The target is a probable thymidylate kinase from Archaea: MNLYMFIVFEGIDGAGKGTQAKMLAFWLRKRGYEVFLTKEPTNGEVGKLIKKILKKDEINPRSIALLFAADRAEHVDRIKKELDMGKIVLSERYLLSSLAYQGASGLELEWIYEINKFAIKPDLTIYLDIPPEVGLKRIKSRDLREFFERVEFLVKVREIYHTLINKEENIIVIDATKDIGDIQREIRRRLLL

The starting binder is a nanobody, numbered sequentially along its chain: QVQLQESGGGLVQAGGSLRLSCAASGTIIFVIEVGWYRQAPGKERELVASINIVEKTNYADSVKGRFTISRDNAKNTVYLQMNSLKPEDTAVYYCAVSPLGSRKRGGEYNYWGQGTQVTVSS

A model of the two together, with the target as the first chain:
């Protein structure tokens, strides 16, 4: 039987999404599955532009939201192709990231959903839950004022994530305050029969 | 290929208990939901209990408070604890899984076990 699986890792900065996705990909590959490991923003032209713009001091929230949607539109085409080839797709961030982060910037969630109407639904979302102050310490902030401003923003992001996971299907919540190995073991435990 | 094997059935007196097991083997599969179904002679197969990936359970009204579904992911096994059994519970019991990704094909993908007979005598 050919299973087509699109799995997304979500969570705020410092939750360990990339690490956990790589570890799951490795584990699946050892068991004979083909895995396409990807992330948003992508390394495509739109994704590269997003990465440049995110470094600026002032960012138009609607502009960046539309750029994420554009990057995602191309990414969905790639995801569908990989799924059609029989691969498991693991993505670090997807639609929920836009809702959480751009919603925290003040944009209406309904509008963000509308501009992303083309997005396919993941089969499973793994939400890595971590308090912002804990997550940011893992990244090592150099500026104390910047640290507190980032914590304040990520509190808003986390609140929106929590609202979304209560309304959406097929989301598992993982305590990401534990060490890397324990988190991965829990992910695997929750996924298998 | 996923193989599901039920065990634990048999003959029991009314008021007794049985514990059914459903062991999964073969290719690893991610599942959205695992369910126990039953089919009595001349009747349609019905859902008895289910447990999903976030461990939310659902039970048929006829078994609430008497049956408990659980899973042991370390053993790739799902259980149905059946207490206070009644003659009306007599049926072949099947486990079934709804694998992750089956919804992509627009239909339901359920793997079914072979079934185990439960007979409750009065």
């Amino acid at each position: 039987m050919n299973l087509y699986m699109f799995i997304v890792f979500e969570g705020i900065d410092g939750a360990g999404k990339g690490t956990q996705a790589k570890m799951l990909a490795f584990w699946l590959r050892k068991r004979g599955y083909e895995v396409f490991l990807t992330k948003e923003p992508t390394n495509g032209e739109v994704g590269k532009l997003i990465k440049k713009i995110l470094k600026k001091d002032e960012i138009n929230p609607r502009s960046i939201a539309l750029l994420f949607a554009a990057d995602r539109a191309e990414h969905v085409d790639r995801i569908k192709k990989e799924l059609d080839m029989g691969k498991i797709v693991l993505s670090e961030r997807y639609l929920l990231s836009s809702l959480a982060y751009q919603g925290a910037s003040g944009l209406e969630l309904e509008w963000i959903y509308e501009i992303n109407k083309f997005a396919i639904k993941p089969d499973l979302t793994i939400y890595l839950d971590i308090p912002p102050e804990v997550g940011l310490k893992r990244i090592k902030s150099r500026d104390l004022r910047e640290f507190f401003e980032r914590v304040e923003f990520l509190v808003k992001v986390r609140e929106i994530y929590h609202t979304l996971i209560n309304k959406e299907e097929n989301i598992i919540v993982i305590d990401a305050t534990k060490d890397i190995g324990d988190i991965q073991r829990e992910i695997r435990r929750r996924l298998l029969l | 290929q996923v193989q599901l094997q039920e065990s634990g059935g048999g003959l029991v007196q009314a008021g007794g208990s049985l514990r059914l097991s459903c062991a999964a083997s073969g290719t690893i599969i991610f599942v959205i939901e695992v369910g126990w179904y039953r089919q009595a002679p001349g009747k349609e197969r019905e859902l008895v209990a289910s447990i999903n990936i976030v461990e939310k359970t659902n039970y048929a009204d006829s078994v609430k408070g008497r049956f408990t579904i659980s899973r042991d992911n370390a053993k790739n096994t799902v259980y149905l604890q059946m207490n206070s059994l009644k003659p009306e519970d007599t049926a072949v019991y099947y486990c079934a899984v709804s694998p992750l990704g089956s919804r992509k094909r627009g239909g339901e993908y359920n793997y079914w076990g072979q079934g185990t007979q439960v007979t409750v005598s009065s």

The site spans the target's C-terminal residues, Arg189 to Leu193, and a neighboring patch that includes Met5, Leu28, Leu124 and Ile172. The binder approaches with all three CDR loops and some framework. Every structure and effect here is a model's prediction, unverified by experiment.

## Positions 53, 103 and 104

The binder's Ile53 rests against target Leu124, Arg103 grazes target Asp123, and Lys104 has no regular partner. What does Ile53→Glu/Arg103→Leu/Lys104→Trp do to predicted affinity?

It lowers it, and the model cannot place the variant reliably. A charge beside Leu124 is a plausible cost, though the three mutations cannot be separated.

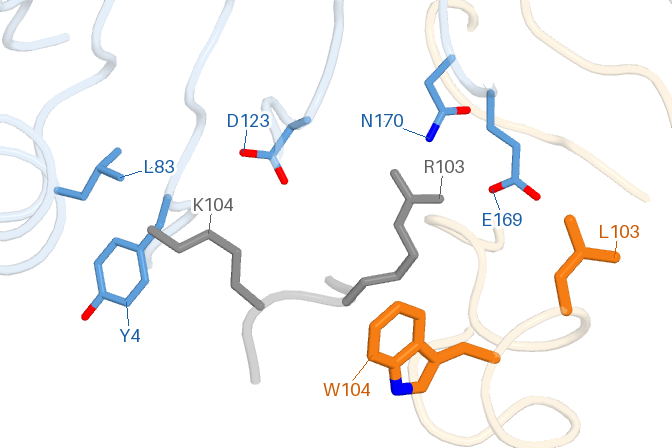
Arg103→Leu/Lys104→Trp laid onto the earlier pose near Tyr4 and Asp123, with old side chains gray, new ones orange and target residues blue. These views use one predicted model apiece and draw its polar contacts as dashes; a bond that most other predictions lack is treated as absent in the text.

## Positions 32, 99 and 104

The binder's Ile32 brushes target Asn170, Pro99 lies against target Met1, and Lys104 is free. Should we expect Ile32→Val/Pro99→Phe/Lys104→Arg to keep, gain or lose binding?

It is likely to keep it, and the running best stays. None of the new side chains finds a partner. Contact with Met1 disappears and CDR1 rearranges along target Leu192 and Leu193, so Met1 seems dispensable.

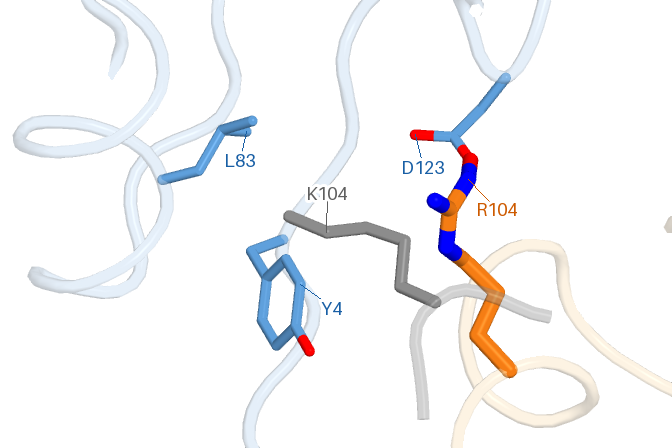
Lys104→Arg near target Tyr4, Leu83 and Asp123.

## Positions 32, 100 and 111

Besides Ile32, take the binder's Leu100, against target Met5 and Asp123, and Tyr111, against Met1. How does Ile32→Thr/Leu100→Val/Tyr111→Thr bind compared with the running best?

About as well, by prediction, so nothing is adopted. All three smaller residues fall out of contact, suggesting that these positions contribute little in the starting pose.

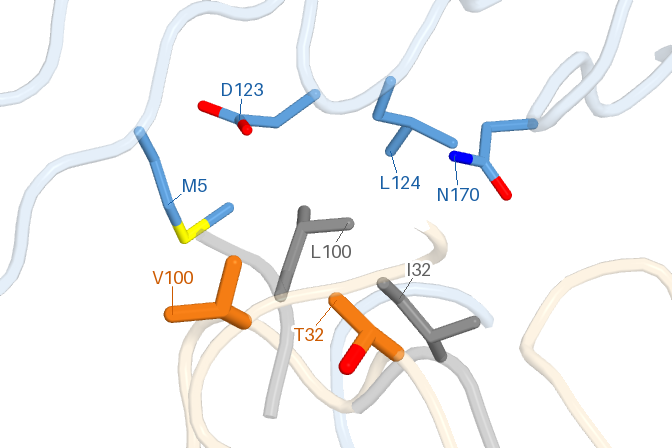
Leu100→Val/Ile32→Thr near target Met5, Asp123, Leu124 and Asn170.

## Positions 31, 54 and 103

The binder's Val31 touches target Leu193, Val54 touches Ile172, and Arg103 just reaches Asp123. What does Val31→Met/Val54→Glu/Arg103→Tyr do to computed affinity?

It lowers it, leaving no trustworthy pose. Both valines give way to longer side chains, one of them charged, which may fit poorly against these nonpolar neighbors.

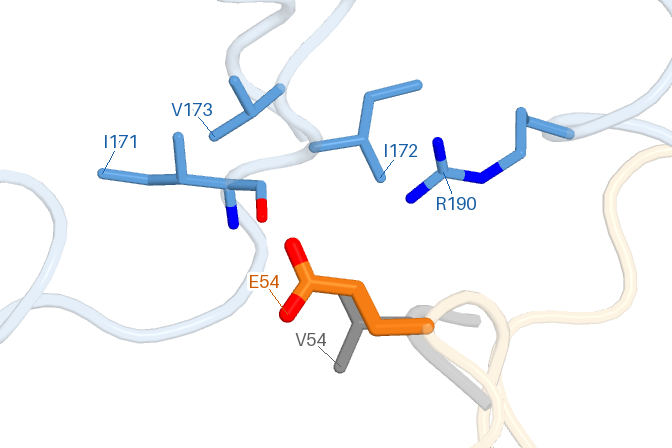
Val54→Glu laid onto the earlier pose near target Ile171, Ile172 and Arg190.

## Positions 32, 55 and 99

Return to the binder's Ile32, brushing Asn170, and Pro99, on Met1, and add Glu55, which has no consistent contact. Is Ile32→Lys/Glu55→Arg/Pro99→Leu expected to keep, gain or lose binding?

It is predicted to gain a great deal, and becomes the running best. The new side chains do not explain this: Lys32 and Leu99 hold nothing steadily, and Arg55 sits near the like charge of target Arg190. Elsewhere, binder Ile29 reaches target Trp27, and Phe30 reaches Ile7 and Ile88. A better seating of CDR1 may be the reason.

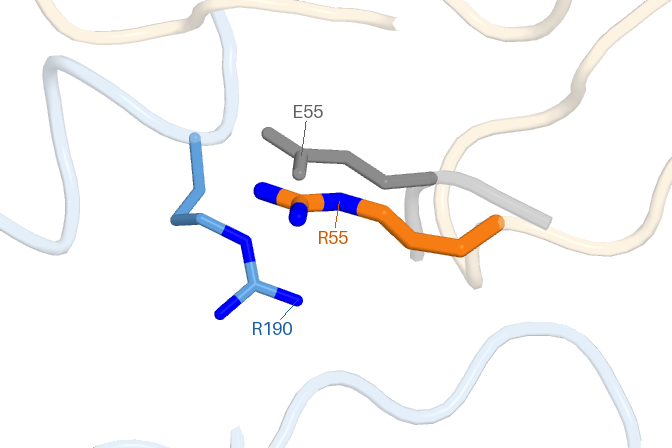
Glu55→Arg beside target Arg190.

## Positions 28, 29, 99 and 103

The binder's Ile28 now skims target Leu191 to Leu193, Ile29 contacts Trp27 and Leu192, Leu99 is free, and Arg103 lies against Tyr4 and hydrogen-bonds to it. How does Ile28→Leu/Ile29→Tyr/Leu99→Asn/Arg103→Ser compare with the running best?

It is predicted to bind more weakly. Leu28 makes a backbone hydrogen bond with Leu193 and Tyr29 adds target Arg31, but Ser103 lets go of Tyr4, and binder Asn76 loses its bond to the Leu193 backbone. The losses may outweigh the gains.

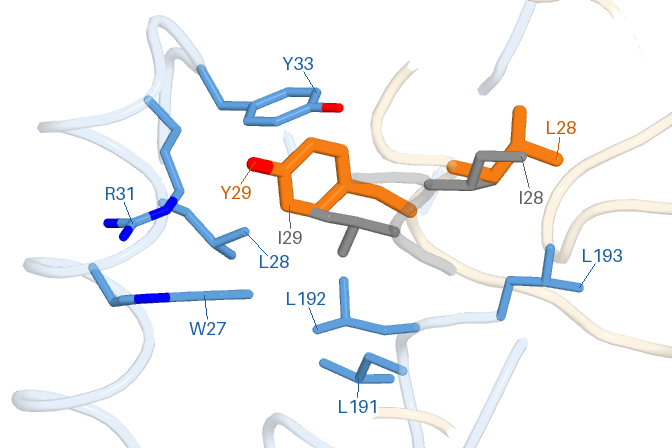
Ile29→Tyr/Ile28→Leu near target Trp27, Arg31, Leu192 and Leu193.

## Positions 31, 101 and 102

The binder's Val31 bonds backbone to backbone with target Leu191 and nestles against Leu192 and Leu193. Gly101 pairs likewise with Tyr4, and Ser102 grazes Leu3. What does Val31→Glu/Gly101→Ile/Ser102→Phe do to modelled affinity?

It lowers it sharply, and no dependable pose emerges. A carboxylate among leucines is probably costly, as is a branched side chain where glycine brings the backbones close.

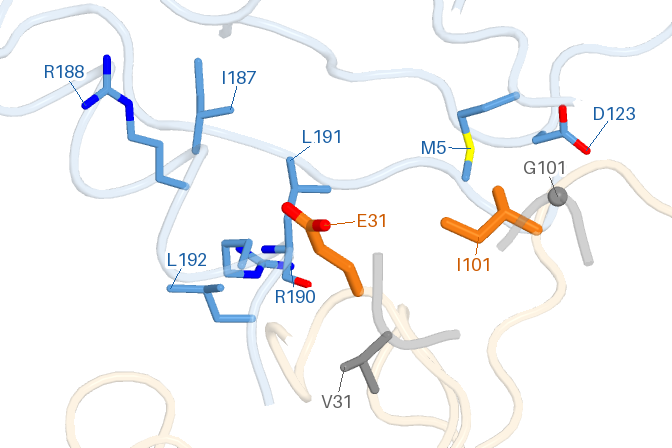
Gly101→Ile/Val31→Glu laid onto the earlier pose near target Met5, Asp123, Leu191 and Leu192.

## Positions 54, 56 and 110

The binder's Val54 sits against target Asn170, Ile171 and Ile172, Lys56 forms a salt bridge with Glu169, and Asn110 has no partner. Would you expect Val54→Ala/Lys56→Arg/Asn110→Asp to keep, gain or lose binding?

It is likely to gain, and becomes the running best. Ala54 keeps only Ile171, while Arg56 trades the salt bridge for hydrogen bonds to the backbone of target Ile165, Asn166 and Glu168. Asp110 stays free. Binder Ile53 and Leu100 now reach Asn170, so the smaller residue at 54 may let the binder settle closer.

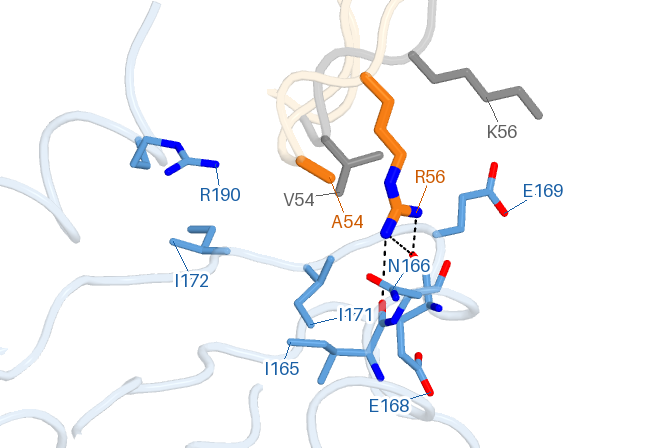
Val54→Ala/Lys56→Arg near target Ile165, Asn166, Glu168, Glu169 and Ile171.

## Positions 27, 100 and 101

The binder's Thr27 lightly touches target Arg31 and Leu192, Leu100 lies against Met5, Leu124 and Asn170, and Gly101 skims Leu3 to Met5 and Asp123. How does Thr27→Asn/Leu100→Gln/Gly101→Ala bind compared with the running best?

Far more weakly, the model predicts. Asn27 hydrogen-bonds to target Tyr33 and Ala101 meets Leu3, but Gln100 retains only Met5, and CDR1 loses backbone bonds to Leu191 and Leu193. Leu100 appears to matter more in this pose than at the start, though the blame may be shared.

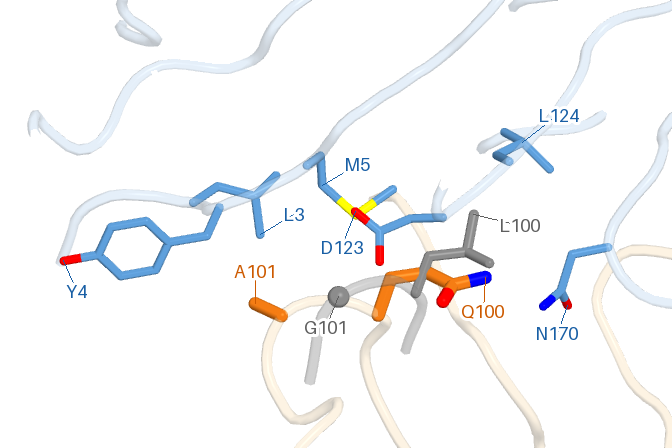
Leu100→Gln/Gly101→Ala near target Leu3, Met5, Leu124 and Asn170.

## Positions 55, 56 and 110

The binder's Arg55 leans on target Arg190 and forms a salt bridge with Glu186, Arg56 bonds to the backbone around Asn166, and Asp110 is free. What do the reversions Arg55→Glu/Arg56→Lys/Asp110→Asn do to predicted affinity?

Nothing meaningful, and the running best stays. Glu55 forms a salt bridge with Arg190, while Lys56 and Asn110 hold nothing. The new bridge may offset the lost bonds, or these polar contacts may count for little. Since Ala54 remains, it is the likeliest source of the earlier gain.

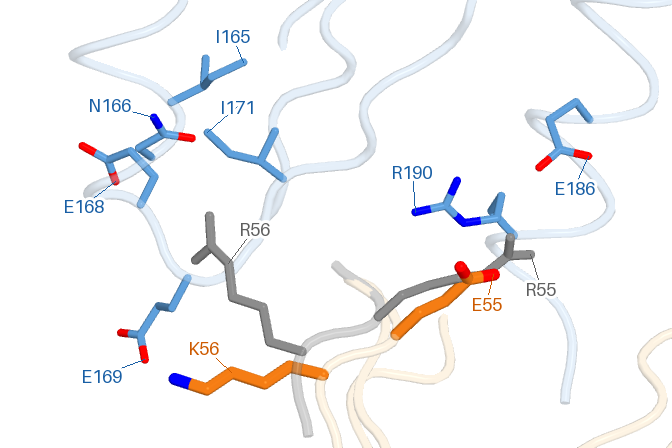
Arg56→Lys/Arg55→Glu near target Asn166, Glu168, Glu186 and Arg190.

## Positions 27, 52 and 100

The binder's Thr27 grazes target Arg31 and Leu192, Asn52 grazes Glu169, and Leu100 contacts Met5, Leu124 and Asn170. Is Thr27→Val/Asn52→Arg/Leu100→Ile expected to keep, gain or lose binding?

It is likely to lose, although Arg52 forms a salt bridge with Glu169. Val27 only brushes Leu192, Ile100 exchanges Asn170 for Asp123, and binder Ile53 also leaves Asn170. The fit around Asn170 may be worth more than an added charge pair.

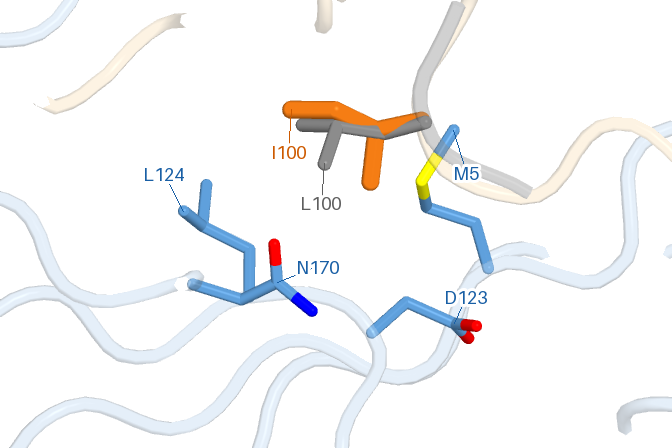
Leu100→Ile near target Met5, Asp123, Leu124 and Asn170.

## Positions 29, 33, 54 and 98

The binder's Ile29 touches target Trp27 and Leu192, Ala54 touches Ile171, and Glu33 and Ser98 have no lasting contacts. How does Ile29→Leu/Glu33→Ile/Ala54→Ser/Ser98→Gly compare with the running best?

It is predicted to bind more tightly, and takes over as the running best. Leu29 adds target Tyr33 and Leu191, and Ser54 hydrogen-bonds to the backbone of Glu169 and Ile171. Ile33 and Gly98 stay out of contact. Fuller nonpolar packing and a small hydrogen-bonding side chain could both contribute.

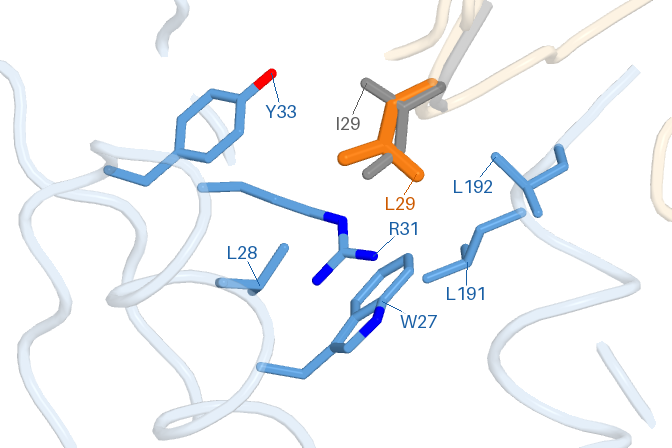
Ile29→Leu among target Trp27, Tyr33, Leu191 and Leu192.

## Positions 55, 100 and 104

The binder's Arg55 lies along target Arg190, Leu100 still meets Met5, Leu124 and Asn170, and Lys104 is free. What does Arg55→Lys/Leu100→Asp/Lys104→Arg do to computed affinity?

It lowers it greatly, and the pose becomes uncertain. Two mutations conserve charge, so suspicion falls on Asp100, which would bring a negative charge to a largely nonpolar patch near target Asp123.

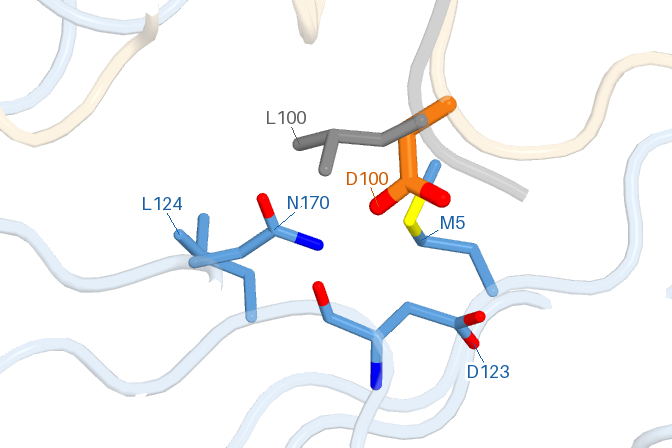
Leu100→Asp laid onto the earlier pose near target Met5, Asp123, Leu124 and Asn170.

## Positions 34, 54 and 101

The binder's Val34 just reaches target Leu193, Ser54 bonds to the backbone of Glu169 and Ile171, and Gly101 skims Tyr4, Met5 and Asp123. Should Val34→Leu/Ser54→Leu/Gly101→Thr keep, gain or lose binding?

It is expected to lose heavily. Each new side chain makes contact: Leu34 with Leu193, Leu54 with Glu169 and Ile172, and Thr101 with Met5. Yet the serine's hydrogen bonds vanish, and binder Ile53 and Leu100 both leave Asn170. The added bulk probably props the surfaces apart.

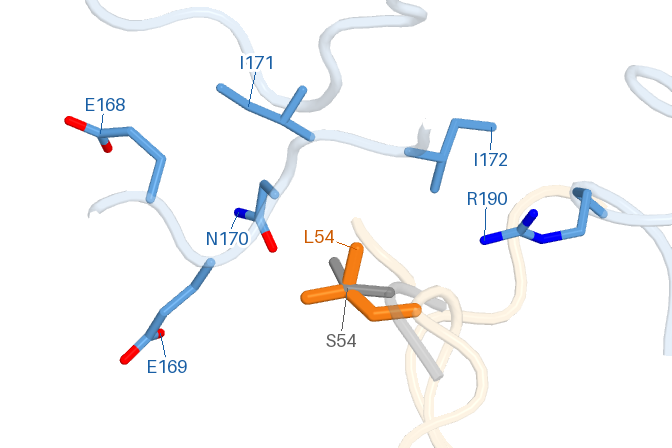
Ser54→Leu near target Glu169, Asn170, Ile171 and Ile172.

## Positions 30, 55 and 101

The binder's Phe30 sits among target Met5, Leu28, Tyr33, Ile88 and Leu191, Arg55 lies along Arg190, and Gly101 skims Tyr4, Met5 and Asp123. How does Phe30→Met/Arg55→Leu/Gly101→Tyr bind compared with the running best?

More weakly, by prediction. Met30 keeps the backbone bond to Leu191 and reaches Ile7, but gives up Tyr33 and Ile88. Leu55 touches Arg190 without the repulsion, and Tyr101 meets Leu3 and Met5. Methionine may fill the pocket less well than a ring, though replacing Gly101 is also suspect.

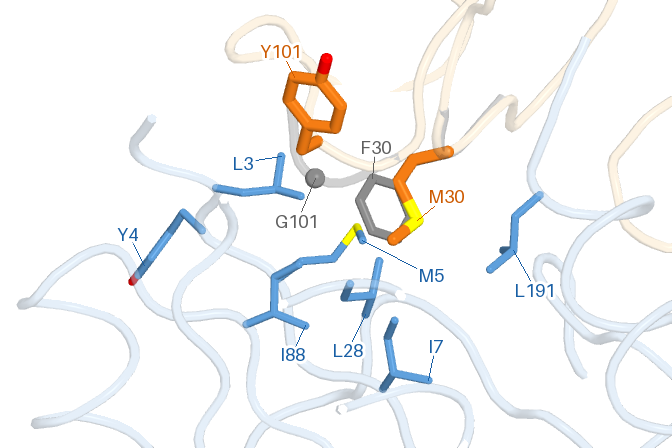
Phe30→Met/Gly101→Tyr near target Leu3, Met5, Ile7, Leu28, Ile88 and Leu191.

## What the target asks for

The best design is the Ile29→Leu/Glu33→Ile/Ala54→Ser/Ser98→Gly variant, which also carries Lys32, Arg55, Arg56, Leu99 and Asp110 from earlier mutations. It has a confidently modelled interface and is predicted to bind far better than the start: QVQLQESGGGLVQAGGSLRLSCAASGTILFVKIVGWYRQAPGKERELVASINISRRTNYADSVKGRFTISRDNAKNTVYLQMNSLKPEDTAVYYCAVGLLGSRKRGGEYDYWGQGTQVTVSS

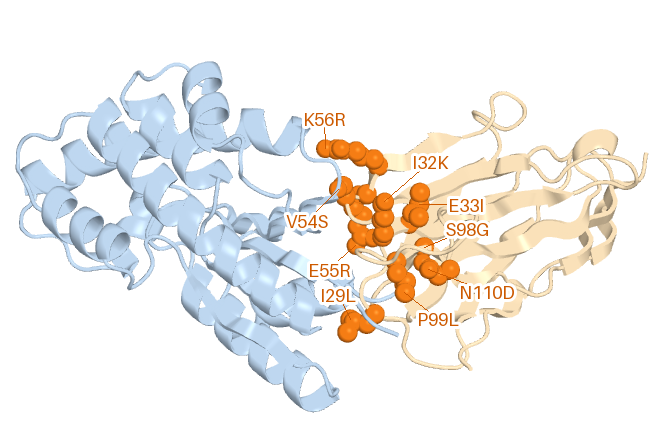
The whole final complex, target pale blue and binder pale orange, with side chains that differ from the start as orange spheres.

Because mutations always come in groups, the preferences at single positions are inferences. The predictions favor a nonpolar CDR1: Leu29 against target Trp27 and Tyr33, an aromatic Phe30 in the pocket lined by Met5, Leu28 and Ile88, and a compact Val31 beside the terminal leucines. Backbone pairing with target Leu191 supports this, as do hydrogen bonds from framework Arg71 and Asn76 to the backbone of Leu192 and Leu193.

In CDR2 and CDR3, they favor Ile53 and Leu100 against target Leu124 and Asn170, a small residue at 54, such as a serine that bonds to the target backbone, and glycine at 101. Charge at binder positions 55 and 56 seems more negotiable.

The predictions argue against acidic side chains at binder positions 31, 53, 54 and 100, and against bulk at 54. Every variant that replaces Gly101 or Arg103 also fares worse. An added salt bridge or contact is unlikely to help if it unsettles the close nonpolar fit.